A nanobody against a DUF192 domain, one design at a time

The nanobody covers a surface made mostly of loops, with a few strand residues alongside, where phenylalanines and leucines mix with polar groups. This surface belongs to a DUF192 domain-containing protein from Candidatus Pacearchaeota, and the sequence shown may be just one of its domains.

Target sequence: MVVINHKGKKINIPAKKVSFFSTGLIFRTKNTKNLWFRNLPKGNFSLTSLFVFFPFLVLWLDEKNNVIDTRIAGPFKLSIKTKRIFSSIIEIPLNKRNIKIINFFVGKGNI

Starting nanobody: QVQLVESGGGLVQPGRSLRLSCAASGYIDDDASMAWYRQAPGKQRELVASIFAGDRTVYADSVKGRFTISRDNGKNTVYLQMNSLKPEDTAVYYCNVGRILYWGQGTQVTVSS

Co-folded model of the target and the binder:
Amino acid sequence: MVVINHKGKKINIPAKKVSFFSTGLIFRTKNTKNLWFRNLPKGNFSLTSLFVFFPFLVLWLDEKNNVIDTRIAGPFKLSIKTKRIFSSIIEIPLNKRNIKIINFFVGKGNI
Amino acid sequence: QVQLVESGGGLVQPGRSLRLSCAASGYIDDDASMAWYRQAPGKQRELVASIFAGDRTVYADSVKGRFTISRDNGKNTVYLQMNSLKPEDTAVYYCNVGRILYWGQGTQVTVSS
Repeated sequence: MVVINHKGKKINIPAKKVSFFSTGLIFRTKNTKNLWFRNLPKGNFSLTSLFVFFPFLVLWLDEKNNVIDTRIAGPFKLSIKTKRIFSSIIEIPLNKRNIKIINFFVGKGNI
Repeated sequence: QVQLVESGGGLVQPGRSLRLSCAASGYIDDDASMAWYRQAPGKQRELVASIFAGDRTVYADSVKGRFTISRDNGKNTVYLQMNSLKPEDTAVYYCNVGRILYWGQGTQVTVSS
């Protein structure tokens, strides 16, 4: 579990803690665990979805776990980036297990 | 904190070889993926080669049979052996590890008569 802050609300996200070098979602199915890439160098470097086969929600976090940017990322994208400086990333596969989390970040009435 | 530094580029004649190196200044475990990308002037950045856990490799079709990606025994360095170089291989080459891409300076490879 990781506690994050978005618009003044605390939200608990079940996520597996992974390192900077983790392959993460590569070669997995969409039913895999949510991932928290923590202890990243502070900066604005890109995330890739090459060899990822499903869409996922990206949450960019600052050092206090405030959500500073969000995006639905597609599979097989060379570069997925934010213009903001971030300290960690949460990746949330678009699946039924995650539907409440996804609806919170991208609006109600989503699938 | 981790940094990745590319080296080994240069100006060479067609048909010659170069060996690119990517040195990491932090820990890289055995199951990390590593990759080389390149960007030619006016073109989009493209994947050249990847190496995954168990030394499984993937290559772009344009370099298959000519380029070899590898790691050393220390696992802190990834290499790209580039044989039979062609003018079309002229680009800035970048390395990355895992899913997080850092686009630093890279190393220039120029293949020209």

Nothing here is measured: all structures and outcomes come from a computational model. Residues are numbered sequentially along each chain, without an antibody numbering scheme. Every swap is in the binder, whose variable loops are CDR1, CDR2 and CDR3, and each design is built on and compared with the best design so far.

1. Q: What does Asp29Pro + Val58Phe do, in CDR1 and CDR2? A: The modelled interface improves, and both swaps are kept. Asp29 only grazes target Ser19, whereas proline rests against target Phe21. Position 58 meets target Phe51 with either side chain. A nonpolar proline ring and a larger aromatic group could each suit a phenylalanine partner, but their contributions cannot be separated here. Elsewhere, binder Tyr102 gains contact with target Gly43, and binder Val2 loses target Phe20.

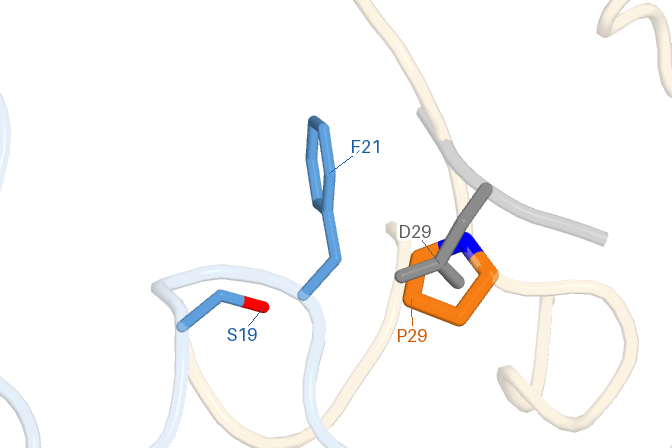
Asp29Pro beside target Ser19 and Phe21, with the old side chain gray, the new one orange and target residues blue. Only one of the repeated predictions is pictured each time, with dashes for its possible hydrogen bonds; only those that persist from model to model count as bonds in the text.

2. Q: How does Phe52Trp + Val97Met fare, in CDR2 and CDR3? A: It is predicted to destabilize the complex severely and is dropped. Binder Phe52 sits against target Ile26, Phe27 and Phe51, and binder Val97 against target Phe21. Both replacements are hydrophobic but larger, so crowding is plausible. The model cannot place this variant reliably, which leaves the cause open.

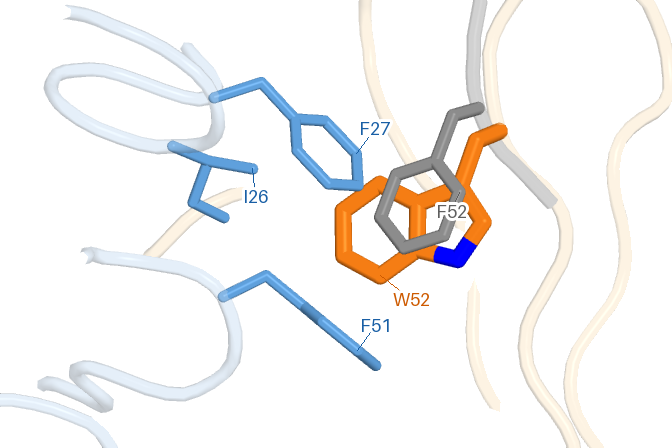
Phe52Trp with target Ile26, Phe27 and Phe51.

3. Q: What follows from Arg99Asp + Leu101Tyr, both in CDR3? A: Predicted affinity is far lower, and neither swap is kept. Arg99 forms a salt bridge with target Glu91, makes backbone hydrogen bonds with target Ser22 and Thr48, and lies against target Thr23, Ile26, Phe37 and Leu47. Leu101 pairs its backbone with target Ser46 and touches target Thr48 and Leu78. No dependable structure emerges for the variant. A negative charge near Glu91 is probably unfavorable, though the tyrosine may also contribute.

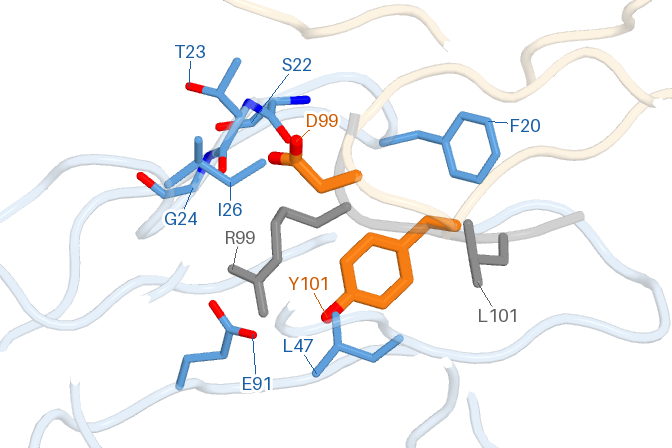
Arg99Asp + Leu101Tyr laid onto the earlier design's pose, with target residues including Ser22, Ile26, Leu47 and Glu91.

4. Q: What about the aromatic pair Phe52Trp + Arg99Tyr? A: By the model, this design is much less likely to bind, and it is set aside with its placement unresolved. Tryptophan enlarges the ring facing target Ile26, Phe27 and Phe51, while tyrosine puts a rigid, neutral ring where a flexible chain reaches target Glu91. Either could spoil the fit.

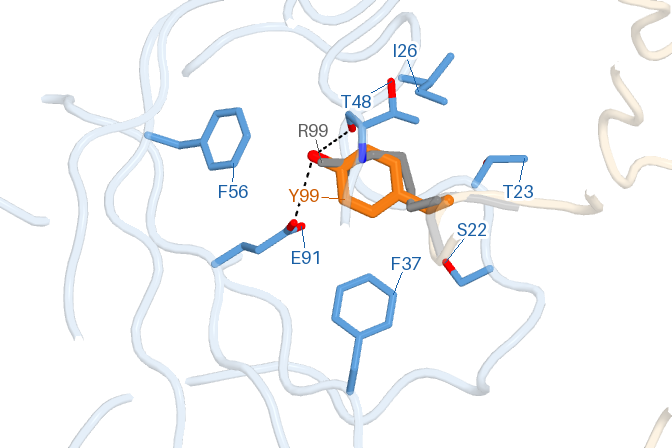
Arg99Tyr among target residues including Phe37, Thr48 and Glu91.

5. Q: How does CDR3 respond to Arg99Lys + Leu101Lys? A: The pair is predicted to be very damaging and is discarded. Lysine preserves the positive charge at position 99, but at 101 it puts a charge where leucine touches target Thr48 and Leu78. The cost of partly burying that charge is a reasonable suspect, although there is no trustworthy model of the complex to check.

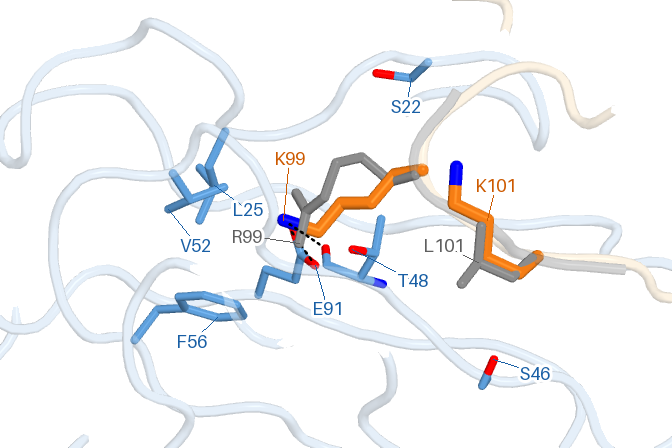
Arg99Lys + Leu101Lys with target residues including Ser46, Thr48 and Glu91.

6. Q: What does Arg99Leu do on its own? A: The modelled interface deteriorates sharply, with no clear binding arrangement, so arginine stays. Leucine offers hydrophobic surface but is shorter and has no polar tip for target Glu91. This single swap suggests that the site needs side-chain hydrogen bonding as well as packing.

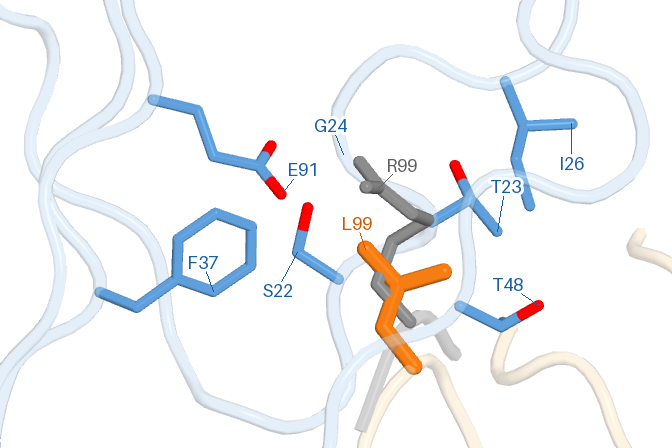
Arg99Leu with target residues including Ile26, Phe37 and Glu91.

7. Q: What is the effect of Ser33Thr in CDR1? A: Predicted affinity is higher, and Thr33 is carried forward. Serine only brushes target Thr23 and Ile26. Threonine hydrogen-bonds to Thr23, including through the backbone, and leans on Ile26. Its extra methyl group probably supplies packing while helping to orient the hydroxyl. Binder Val2 and Tyr102 also pick up target Phe20, and binder Ile100 reaches target Phe37, while the contacts of binder Leu101 with target Leu78 and binder Tyr102 with target Gly43 lapse.

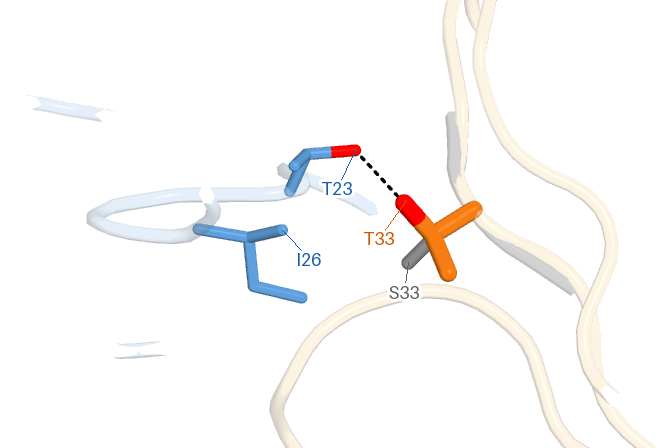
Ser33Thr beside target Thr23 and Ile26.

8. Q: How does Asp31Tyr + Phe58Leu turn out, in CDR1 and CDR2? A: It is predicted to destabilize the complex greatly and is not kept. Asp31 has a backbone hydrogen bond with target Thr23, and Phe58 rests on target Phe51. Added bulk at 31 might displace the loop, and leucine gives up a contact between aromatic rings, but the variant's placement is too uncertain to support either idea.

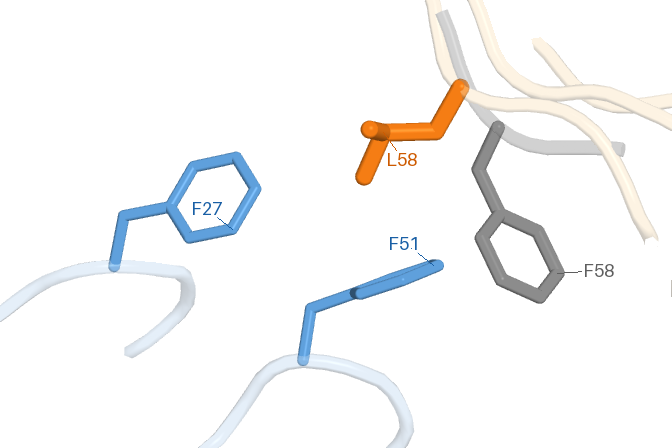
Phe58Leu near target Phe27 and Phe51.

9. Q: And Asp31Asn + Phe58Met, at the same positions? A: This design is less likely to bind, by the model, so Asp31 and Phe58 remain. Asn31 loses the backbone hydrogen bond and scarcely meets target Thr23, while Met58 still contacts target Phe51. Binder Leu101 regains target Leu78, and binder Tyr102 loses target Phe20. The cost may lie in the missing bond, in trading a flat ring for a flexible chain, or in both.

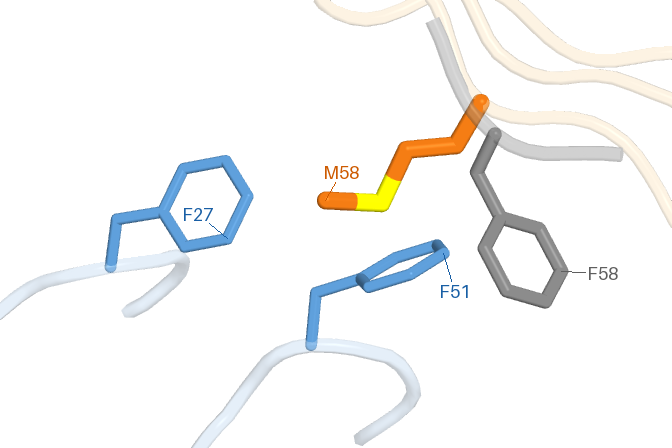
Phe58Met near target Phe27 and Phe51.

10. Q: What happens with Phe52Tyr in CDR2? A: Predicted affinity is much lower, and phenylalanine is retained. The only addition is a hydroxyl on the ring facing target Ile26, Phe27 and Phe51, yet the model no longer settles on a complex. This hydrophobic cluster seems to leave little room for a larger or more polar ring.

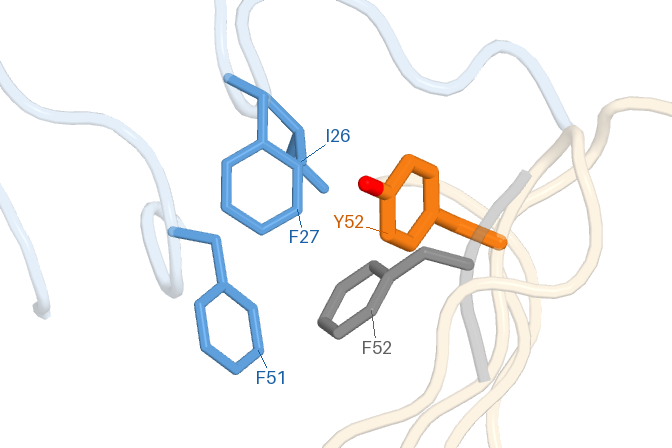
Phe52Tyr with target Ile26, Phe27 and Phe51.

11. Q: What comes of Ser50Arg + Phe58Tyr, both in CDR2? A: The modelled interface deteriorates badly, and both swaps are dropped. Ser50 lies at the edge of contact with target Phe51, which Phe58 touches directly. A long charged chain and an extra hydroxyl may each be poor company for that nonpolar ring, though the new contacts cannot be read with confidence.

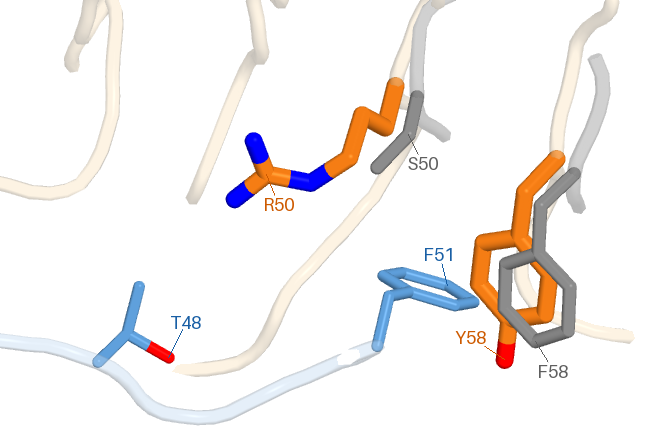
Ser50Arg + Phe58Tyr with target Thr48 and Phe51.

12. Q: How does Tyr27Met in CDR1 fare? A: Predicted affinity is about the same, and the best design so far keeps tyrosine. Both residues merely skim target Phe21, which may be why the choice matters little here. Binder Pro29 picks up contact with Phe21 in the variant, without a clear benefit.

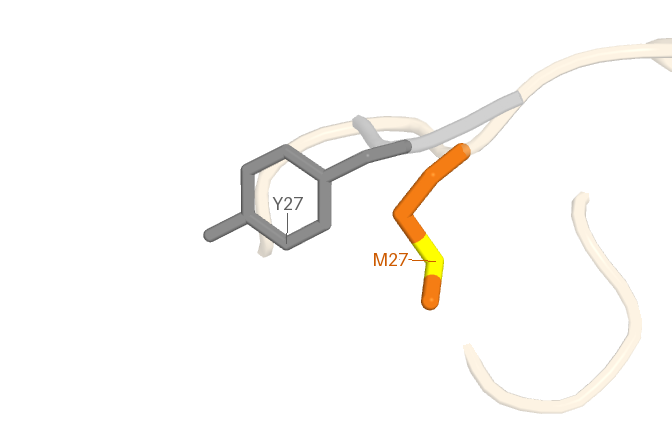
Tyr27Met, with no target residue close enough to be drawn.

13. Q: What does Arg99Lys do alone in CDR3? A: It is predicted to be tolerated, with little change, and is not adopted. Lysine keeps the salt bridge to target Glu91 and the hydrogen bonds with target Ser22 and Thr48. Its packing shifts from target Thr23, Ile26, Leu47 and Val52 to Gly24, Thr48, Phe56 and Glu91. Another long, flexible cation can apparently do this job. That points toward Leu101Lys as the trouble in design 5, although that design also lacks Thr33.

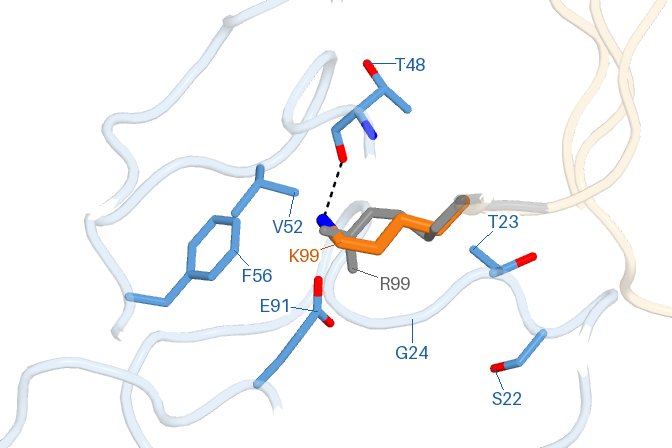
Arg99Lys with target residues including Gly24, Thr48, Phe56 and Glu91.

14. Q: What about the neighboring swaps Gly98Tyr + Arg99Lys? A: They are predicted to destabilize the complex and are left behind. Gly98 hardly contacts target Phe21 and Ser22, whereas tyrosine lies against target Thr23, Ile26, Thr48 and Leu50 and hydrogen-bonds to the Leu50 backbone. Lys99 keeps the salt bridge but lacks the backbone bond with target Ser22, and binder Thr33 loses its bonds to target Thr23. Since lysine alone is tolerated, the tyrosine is the likely cause, gaining its contacts at the expense of existing hydrogen bonds.

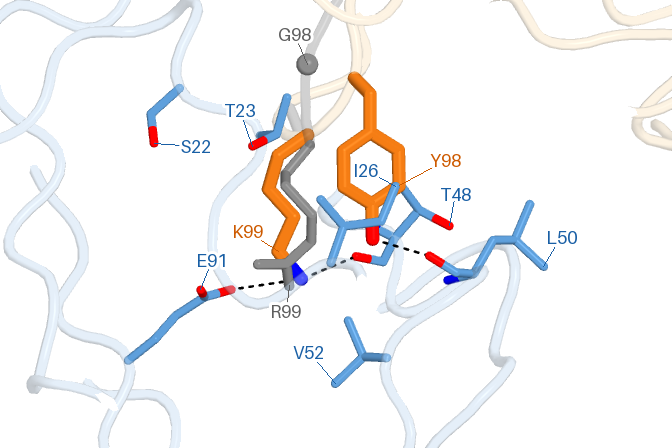
Gly98Tyr + Arg99Lys with target residues including Ser22, Thr23, Leu50 and Glu91.

15. Q: What follows from Ile28Val + Arg99Gln, in CDR1 and CDR3? A: The pair is predicted to be highly advantageous, and both swaps are kept. Valine retains isoleucine's contact with target Phe21, which binder framework residues Leu4 and Ala24 now also touch, and binder Tyr27 reaches target Ser19. Glutamine preserves the bonds with target Ser22 and Thr48, trades the salt bridge for a hydrogen bond to target Glu91, and adds one to the backbone of target Leu25. An amide, able to both donate and accept hydrogen bonds, may suit this backbone-lined site, and the smaller valine may let Phe21 settle closer. Neither swap is tested alone.

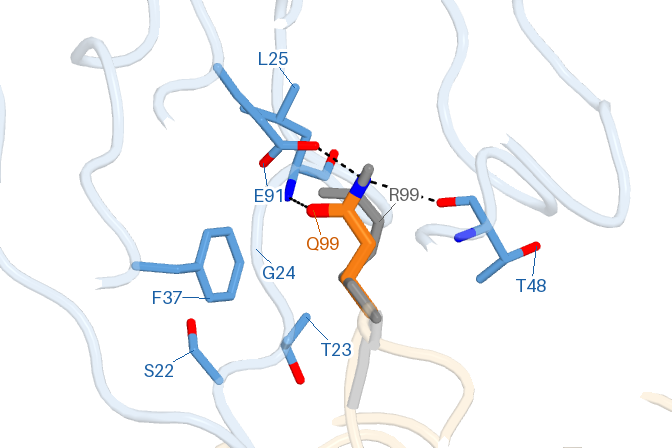
Arg99Gln with target residues including Ser22, Leu25, Thr48 and Glu91.

16. Q: What is the effect of Pro29Asp + Gln99Arg, which restores two starting residues? A: Predicted affinity is far lower, so Pro29 and Gln99 stay. Aspartate gives up proline's contact with target Phe21 and finds no lasting partner. Arginine recovers the salt bridge with target Glu91 but lacks the bond to target Leu25. Binder Asp31 also loses a salt bridge with target Arg28, and binder Tyr27 and Leu101 part from target Ser19 and Ser79, respectively. The restored charge pair evidently does not offset these combined losses.

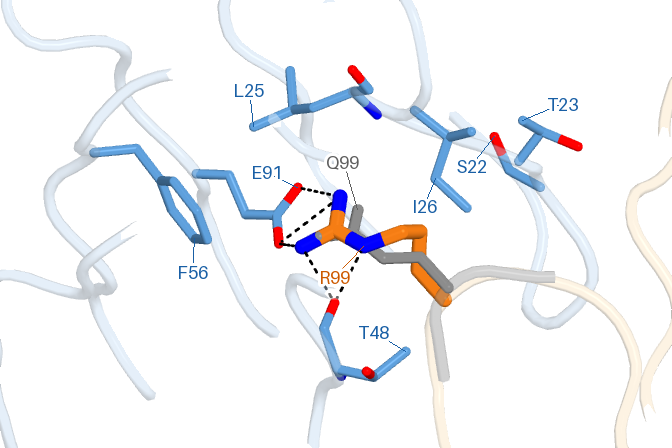
Gln99Arg with target residues including Leu25, Ile26, Thr48 and Glu91.

17. Q: How does CDR1 respond to Pro29Phe? A: The modelled interface deteriorates, and proline is retained. Pro29 touches target Phe21, but the larger phenylalanine makes no consistent contact with the target. Binder Ala24 and Val28 also lose Phe21, and binder Tyr27 loses target Ser19. Proline therefore seems to help by shaping the loop, which hydrophobicity alone cannot replace.

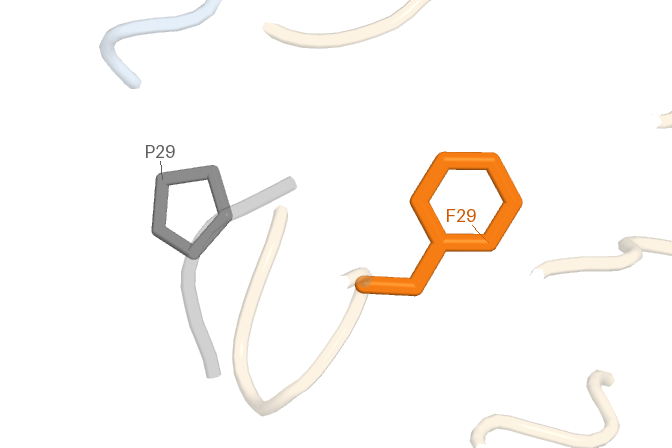
Pro29Phe with the old binder laid onto the new pose and no target residue close enough to be drawn.

18. Q: What happens with Arg56Glu + Gln99Trp, in CDR2 and CDR3? A: The design is far less likely to bind, by the model, and is not kept. Arg56 makes only glancing contact with target Phe27, while Gln99 bonds to target Ser22, Leu25, Thr48 and Glu91. A bulky indole could well disrupt that network, but no reliable structure results, and the charge reversal at 56 may matter too.

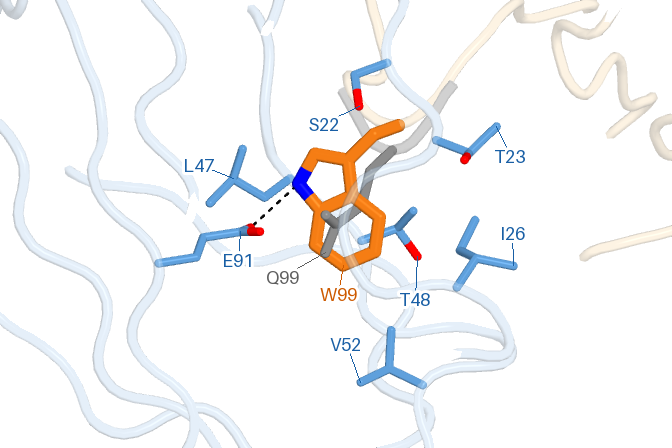
Gln99Trp with target residues including Ser22, Ile26, Thr48 and Glu91.

The best design overall is design 15, which differs from the start by Ile28Val + Asp29Pro + Ser33Thr + Val58Phe + Arg99Gln. Its predicted affinity is far higher than the starting nanobody's, and its interface is modelled with confidence.

Final nanobody: QVQLVESGGGLVQPGRSLRLSCAASGYVPDDATMAWYRQAPGKQRELVASIFAGDRTFYADSVKGRFTISRDNGKNTVYLQMNSLKPEDTAVYYCNVGQILYWGQGTQVTVSS

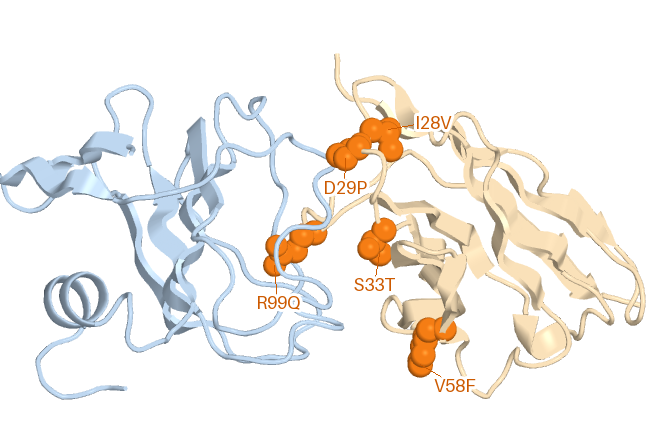
The whole final complex, with the target pale blue, the binder pale orange and side chains that differ from the start as orange spheres.

For this target, the predictions favor a CDR3 whose backbone pairs with target Ser22, Ser46 and Thr48. Binder position 99 does best with a flexible side chain whose polar tip reaches target Glu91: arginine and lysine serve about equally, and glutamine, introduced together with Val28, appears in the best design. Leucine there is predicted to be very damaging, as are the paired swaps containing aspartate, tyrosine or tryptophan. Next to it, the model prefers glycine to tyrosine at 98, while binder Ile100, Leu101 and Tyr102 cover hydrophobic target residues including Phe20, Phe45 and Leu78.

In CDR1, the predictions favor compact nonpolar residues, Val28 and the rigid Pro29, around target Phe21, with Asp31 and Thr33 bonding to target Thr23. In CDR2, they favor plain phenyl rings at 52 and 58 against the target patch of Ile26, Phe27 and Phe51, with the firmer evidence at 52. They argue against adding polar groups or charge near that patch, against a likely buried charge at 101, and against bulk that displaces existing hydrogen bonds.